# Fitting a minibinder to a Helicobacter ATP-grasp protein

The target is an ATP-grasp domain-containing protein from Helicobacter. Its site is a largely hydrophobic helical surface, bordered by loops, a strand and some charged side chains.

Target sequence: MQKQAQSLYITQYLVTGQEYTIDCLFDAQGQPLYIIPRKRIDVREGKSTKGEVCDVKSLESYIRAMATKTHFVGAINVQAFITAQNEPIFIEVNPRLGGGSALSFAASENWVEAMIEMFIYKRLITPKPVHYGLKMARSYIETYF

Starting binder, 63 residues: LKLPDFPLSPDQQEAIRRHMDGANDPAITDPDTRAIYRMLAEFLASQPPEEAERQVRRVLELL

The two are predicted to dock like this:
Amino acid sequence: MQKQAQSLYITQYLVTGQEYTIDCLFDAQGQPLYIIPRKRIDVREGKSTKGEVCDVKSLESYIRAMATKTHFVGAINVQAFITAQNEPIFIEVNPRLGGGSALSFAASENWVEAMIEMFIYKRLITPKPVHYGLKMARSYIETYF
Amino acid sequence: LKLPDFPLSPDQQEAIRRHMDGANDPAITDPDTRAIYRMLAEFLASQPPEEAERQVRRVLELL
Repeated sequence: MQKQAQSLYITQYLVTGQEYTIDCLFDAQGQPLYIIPRKRIDVREGKSTKGEVCDVKSLESYIRAMATKTHFVGAINVQAFITAQNEPIFIEVNPRLGGGSALSFAASENWVEAMIEMFIYKRLITPKPVHYGLKMARSYIETYF
Repeated sequence: LKLPDFPLSPDQQEAIRRHMDGANDPAITDPDTRAIYRMLAEFLASQPPEEAERQVRRVLELL
């Protein structure tokens, strides 16, 4: 009973809420350089995965608050939902670059290079303006031979 | 850890090895730096080969 009710509850959030992945980059002092929410976009034509970089202040504010309590360095990847009542629900925090991070790089800069500059070469970098609204669509082509 | 299959100078080979194996390098004692090397290595290993090669070439340009 309780497991089935919890599974139904999570399913309803997936149907009624907006899922976000938040790519975050922190410098060597633990200061956030980038906090980039991105969402999947459904398309009518059944297109492959699409994404959009979004300016979601509630998610940004939560990440900034978390960073005052936890020392983050380098990249973290955060999964979250915004419910129909406009409330954030955080699912998972992973200290790694996310698999879909290419969209966040395109909207800002190459974070592989940025981390090398900051942590290996010990250079200060200034974050670039984030291109909010940037969208991505991907298609897969199989080749046989 | 496999190196890219293209011509490299000895200095470039050593630089790539340092970046790709930095998490296991006993000379690197700073925990934050070791974590960054691990993040980079894991990310590159997860990428399609063409993207991984592109990122390695960018790393070489920074050295």

Binder helix 2 lays I36, Y37, M39, L40 and F43 across this surface, while helix 3 runs alongside the target's N110, E113 and I116. All structures and outcomes here are computed predictions, untested by experiment. Each variant is made from the best design so far, and mutations always refer to the binder.

## Helix 2 and its neighbours

The first variant is M39Q, on helix 2, where methionine rests against the target's A75 and P95. Computed binding goes up, and the mutation is kept. Glutamine retains those contacts, reaches target M115, and hydrogen-bonds to the backbone of A75 and P95. Its amide probably satisfies polar backbone groups that methionine could only cover.

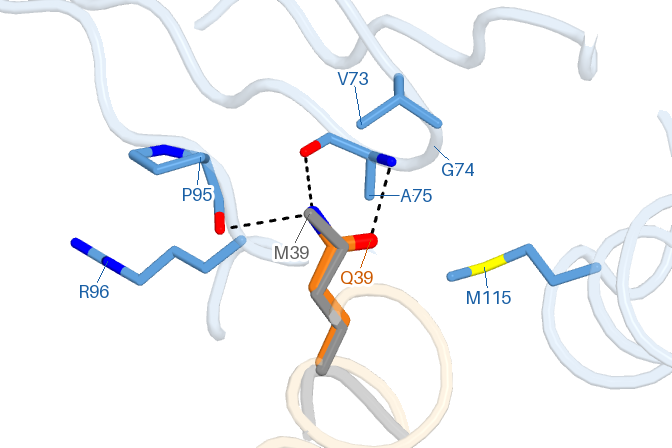
M39Q near target A75, P95 and M115, with the old side chain gray, the new one orange and target residues blue. Here and below, any dashes link polar atoms that lie close in one sampled model; only those that persist from model to model count as bonds in the text.

D30E/F43Y alters a loop aspartate paired with target K122 and a phenylalanine seated against target L97, F105 and V112. Computed binding goes down. Both new residues keep the same partners, so the contacts do not explain the loss. One possibility is that tyrosine's hydroxyl is costly in these nonpolar surroundings.

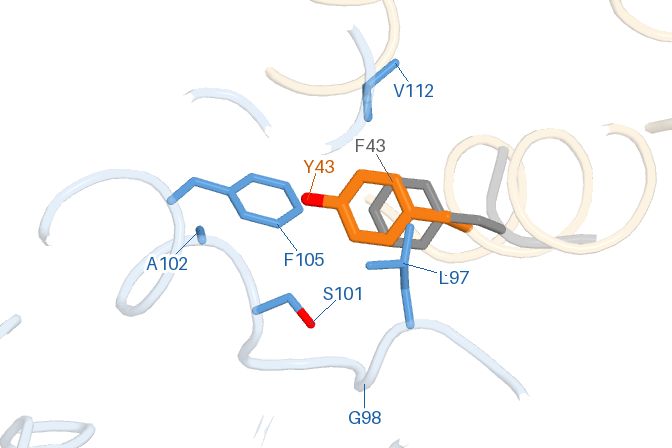
F43Y among target L97, F105 and V112.

I36L/F43L puts leucine in place of that same ring and of an isoleucine touching target V73, M115 and F119. Computed binding falls sharply, and the binder can no longer be placed reliably. Leucine is also hydrophobic, which suggests that shape matters at one or both positions.

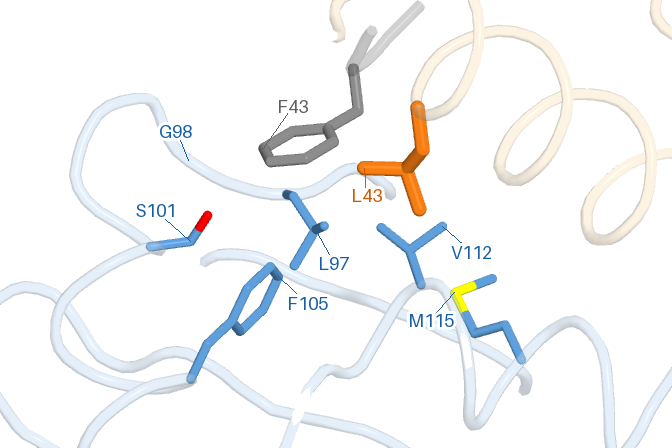
F43L with target L97, F105, V112 and M115.

In F43Q/L63A, the ring facing target L97, F105 and V112 becomes an amide, and the terminal leucine, which grazes target Y121, is shortened. Computed binding drops. Q43 loses F105, although A63 settles against Y121. Elsewhere, binder Q55 loses its hydrogen bond to target N110, and the backbone hydrogen bond of binder L62 moves from target Y121 to R123. Reduced hydrophobic contact at position 43 is a plausible cause, but it is not isolated.

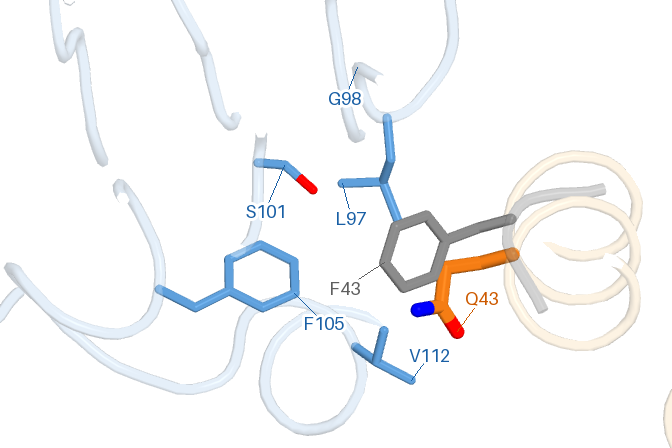
F43Q beside target L97, F105 and V112.

Q39S/R58Q changes the glutamine bonded to the backbone of target A75 and P95, plus the arginine that forms a salt bridge with target E113. Computed binding goes far down, leaving no trustworthy model of the complex. Serine may be too short to reach the backbone, and glutamine lacks the charge for a salt bridge; either could be responsible.

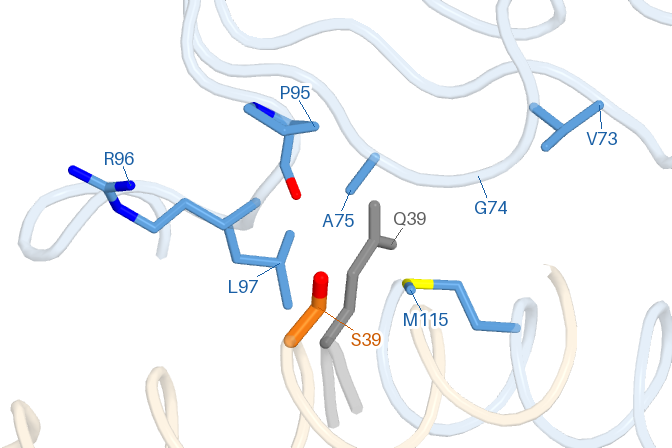
Q39S near target A75, P95 and M115.

Next comes Y37R/Q39M/Q55K. On the target, Y37 touches I120, Q39 bonds to the A75 and P95 backbone, and Q55 bonds to N110 while contacting V112. The result is a large fall in computed binding, with the binder's placement uncertain. Restoring methionine undoes the earlier gain, and new positive charges beside hydrophobic residues may add to the cost.

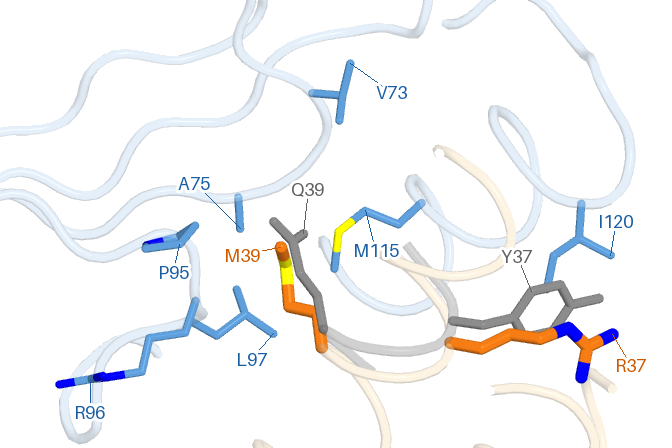
Q39M and Y37R with target A75, P95, M115 and I120.

I36R/L62A replaces the isoleucine against target V73, M115 and F119, and a helix 3 leucine that lies on target E113 and I116 with a backbone hydrogen bond to Y121. Computed binding drops steeply, and no dependable bound structure emerges. Burying arginine's charge is a likely penalty, though this pair alone cannot separate it from trimming the leucine.

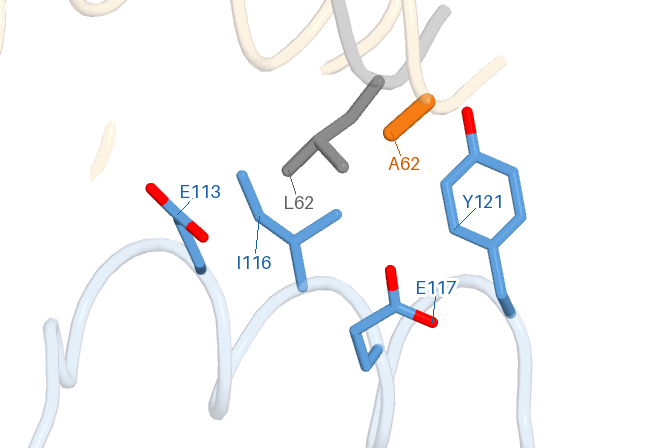
L62A near target E113, I116 and Y121, with the variant laid onto the earlier design's pose.

## Position 55 and the start of helix 2

The best design so far still carries only M39Q. Q47M/P48R/Q55Y changes a loop glutamine that brushes target G99, a proline with no lasting target contact, and the glutamine at target N110 and V112. Computed binding goes up greatly, and all three mutations are carried forward.

Y55 lies against target F105, N110 and V112. M47 has no stable partner, R48 skims target Y140, and binder E51 gains a salt bridge to target R138. The ring's broader coverage or the new charge pair could help, but no single mutation can take the credit.

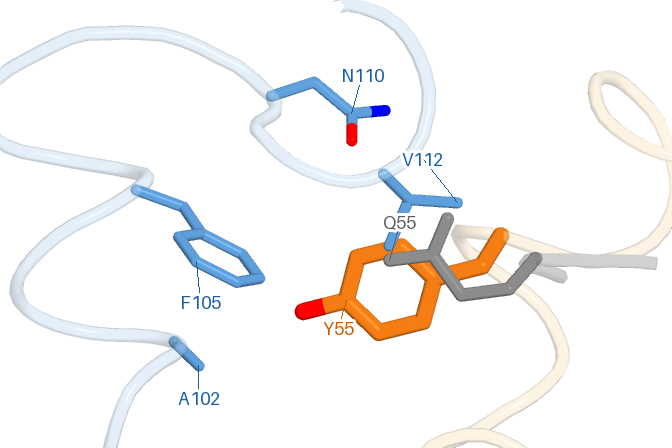
Q55Y beside target F105, N110 and V112.

T33E/Y55Q takes that ring off target F105, N110 and V112 and replaces a threonine hydrogen-bonded to target K122 and the F119 backbone. This sends computed binding far down. E33 touches target I120 without threonine's bonds, and Q55 keeps only V112. The salt bridge from binder E51 and the backbone bond from binder L62 also disappear, suggesting a disturbance that spreads across the interface.

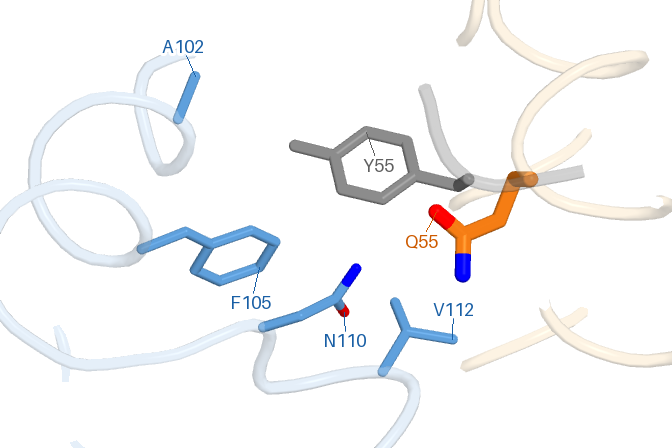
Y55Q with target A102, F105, N110 and V112.

H19L/T33V exchanges the same hydrogen-bonding threonine for similarly shaped valine, and alters a helix 1 histidine that just reaches target I116. Computed binding rises, so both mutations join the best design so far. L19 makes no persistent target contact, and V33 only brushes target F119 and K122. The contacts leave the gain unexplained, but threonine's hydrogen bonds appear dispensable here.

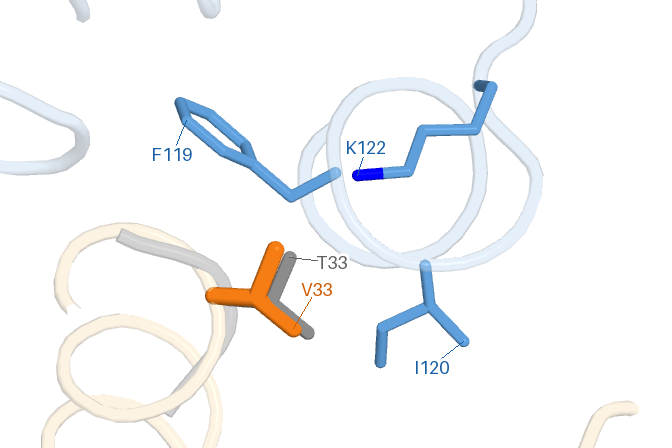
T33V near target F119, I120 and K122.

L62A now appears alone, shortening the leucine on target E113 and I116. Computed binding holds about level, and the mutation is not kept. Alanine still touches I116 and preserves the backbone bond to target Y121, while binder R58 adds a salt bridge to target E117. This points to I36R as the main problem in I36R/L62A, although the surrounding design has since changed.

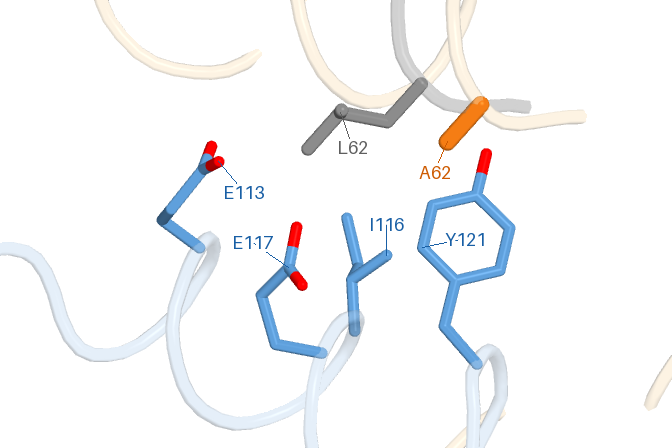
L62A beside target E113, I116, E117 and Y121.

M20Q/V33I/Y55Q changes a methionine without a regular target partner, the valine skimming target F119 and K122, and the tyrosine on target F105, N110 and V112. There is little change in computed binding, and none is retained. Q20 and I33 behave like their predecessors, while Q55 touches V112 and hydrogen-bonds to N110. Tyrosine therefore seems replaceable, and the large loss with T33E/Y55Q may owe more to glutamate or to that combination.

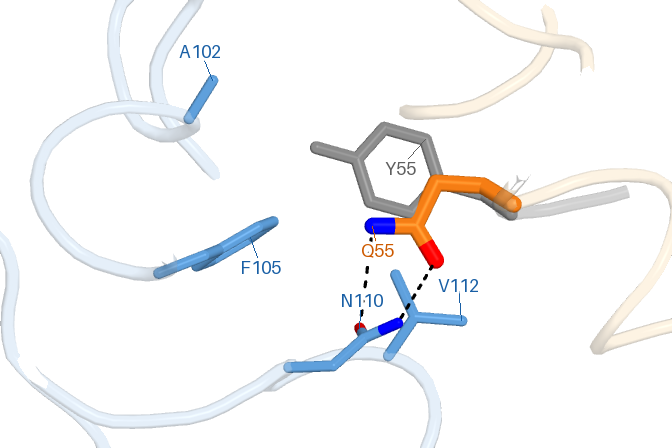
Y55Q near target F105, N110 and V112.

## The hydrophobic centre and its edges

L40F/F43V enlarges the leucine against target V112, M115 and I116, and shrinks the phenylalanine against target L97, F105 and V112. Computed binding goes down heavily, and the prediction settles on no reliable arrangement. Moving the ring one helical turn may crowd one spot while leaving the other underfilled.

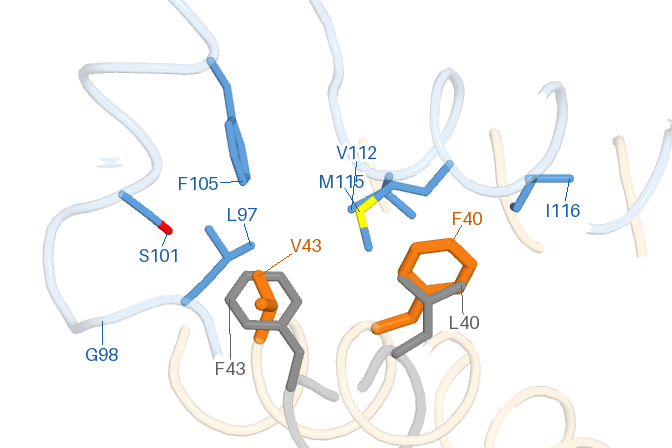
L40F and F43V among target L97, F105, V112, M115 and I116.

D30L/D32S removes two negative charges: D30 now only grazes target K122, while D32 hydrogen-bonds to target H71 and touches V73. Computed binding is essentially unchanged, so the aspartates stay. L30 remains marginal, and S32 contacts target V73 and F119 without the H71 bond. Neither charge seems essential at this edge.

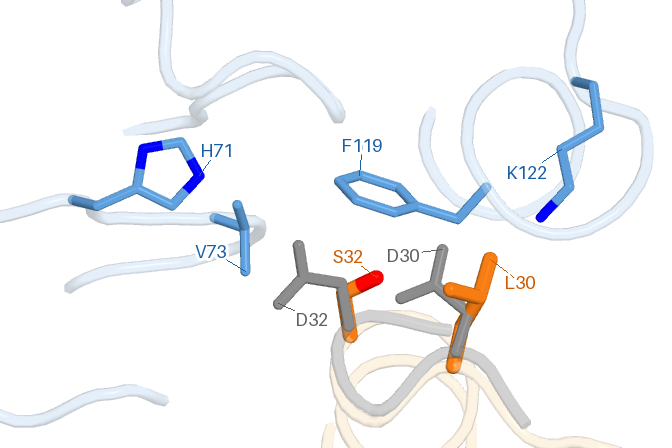
D32S and D30L with target H71, V73, F119 and K122.

D32L/V33W/L62Y replaces the aspartate at target H71 and V73, the valine near F119 and K122, and the leucine at E113, I116 and Y121. A large drop in computed binding follows. L32 touches H71 without a hydrogen bond, W33 leans on F119 and K122, and Y62 sits on target I120 and Y121 without the backbone bond. Binder L40 loses target V112 and I116, and binder Y55 loses target F105. Added bulk at the edges may be shifting the binder off its central contacts.

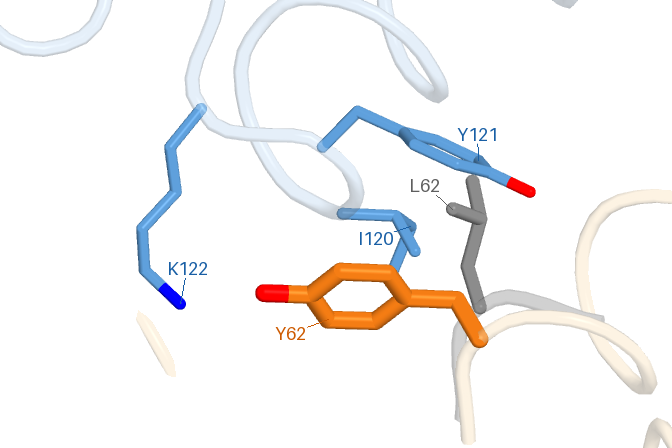
L62Y near target I120, Y121 and K122, with the old binder laid onto the new pose.

L62Y by itself changes only the leucine lying on target E113 and I116. Computed binding stays about the same, and leucine remains. Tyrosine preserves those contacts and the backbone bond to target Y121, and adds a hydrogen bond to target E117, perhaps offset by binder L63 losing I116 and Y121. The preceding loss thus probably involves D32L, V33W or their combination with tyrosine.

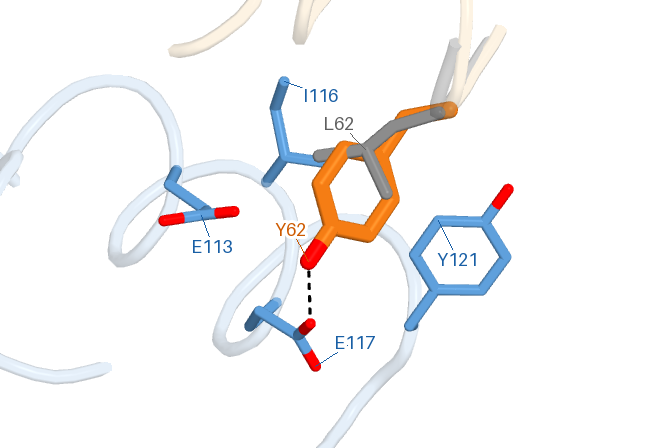
L62Y beside target E113, I116, E117 and Y121.

Y37I/L40F alters the tyrosine on target I120 and the leucine on target V112, M115 and I116. Computed binding goes down by a wide margin. I37 still meets I120, while F40 leaves I116 and extends to target A75, L97 and W111. Touching more residues need not mean fitting better. Both variants containing L40F fare badly, hinting that the ring is too bulky, though neither isolates it.

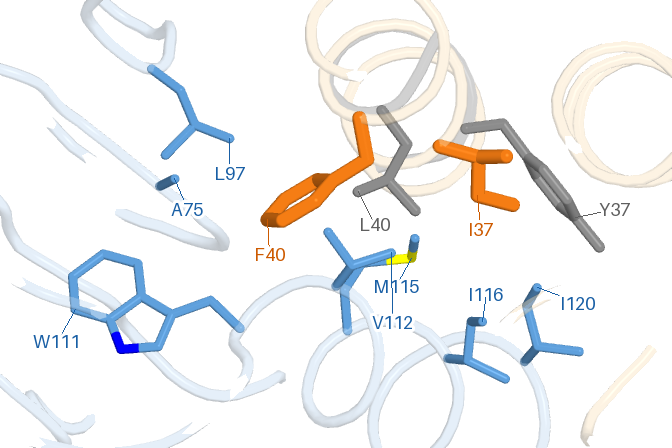
L40F and Y37I with target L97, W111, V112, M115 and I120.

R58K/L62F changes the arginine paired with target E113 and the leucine against target E113 and I116. Computed binding hardly moves, and neither mutation is adopted. Lysine maintains the salt bridge, while phenylalanine keeps leucine's contacts and the backbone bond to target Y121. Preserving charge and hydrophobic character appears sufficient here.

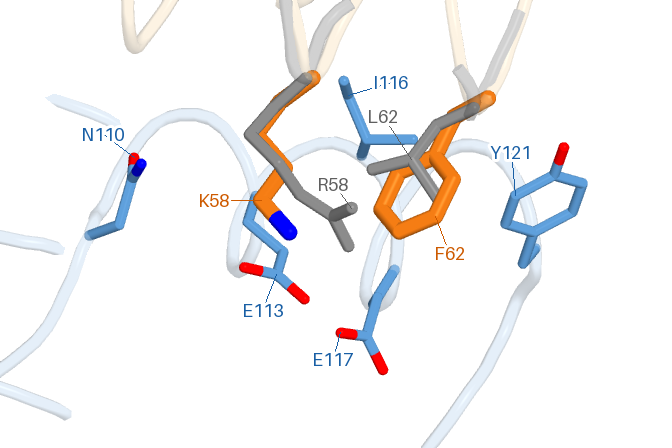
L62F and R58K near target E113, I116 and Y121.

## The whole interface

The best design overall carries H19L/T33V/M39Q/Q47M/P48R/Q55Y. Its computed binding is far above that of the starting design, and its interface is predicted with confidence.

Final sequence: LKLPDFPLSPDQQEAIRRLMDGANDPAITDPDVRAIYRQLAEFLASMRPEEAERYVRRVLELL

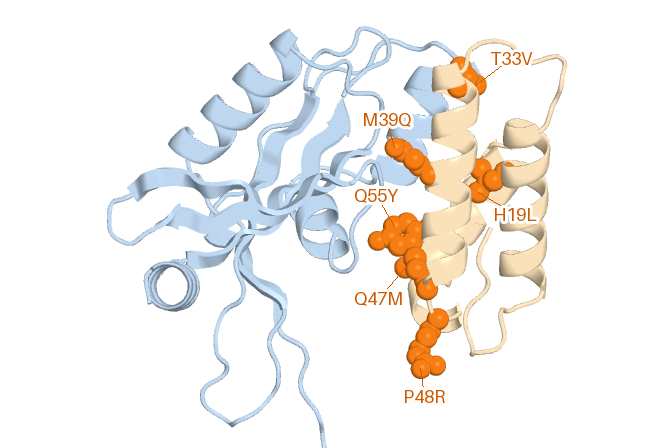
The final complex, with the target pale blue, the binder pale orange and side chains that differ from the start as orange spheres.

The predictions favor a closely fitted hydrophobic face on binder helix 2: I36 against target M115 and F119, Y37 against I120, L40 against V112, M115 and I116, and F43 against L97, F105 and V112. Within that face, they favor glutamine at position 39, reaching the backbone of target A75 and P95. This is the only gain traced to a single mutation.

On helix 3, the predictions accept arginine or lysine at 58 opposite target E113. Tyrosine at 55 covers target F105 and arrives with M47 and R48 in the large predicted gain, though glutamine bonded to target N110 can also serve. Position 62 accommodates alanine, leucine or an aromatic ring, with the backbone bond to target Y121 intact in each tolerated case. At the other edge, valine or isoleucine suits position 33, and positions 30 and 32 need not be acidic.

The changes to avoid are inferred from combined mutations, so each is less certain. They are charge at 36 or 37, glutamate or tryptophan at 33, a short side chain at 39, a ring at 40, loss of the positive charge at 58, and replacement of F43, which accompanies lower computed binding every time it is tried.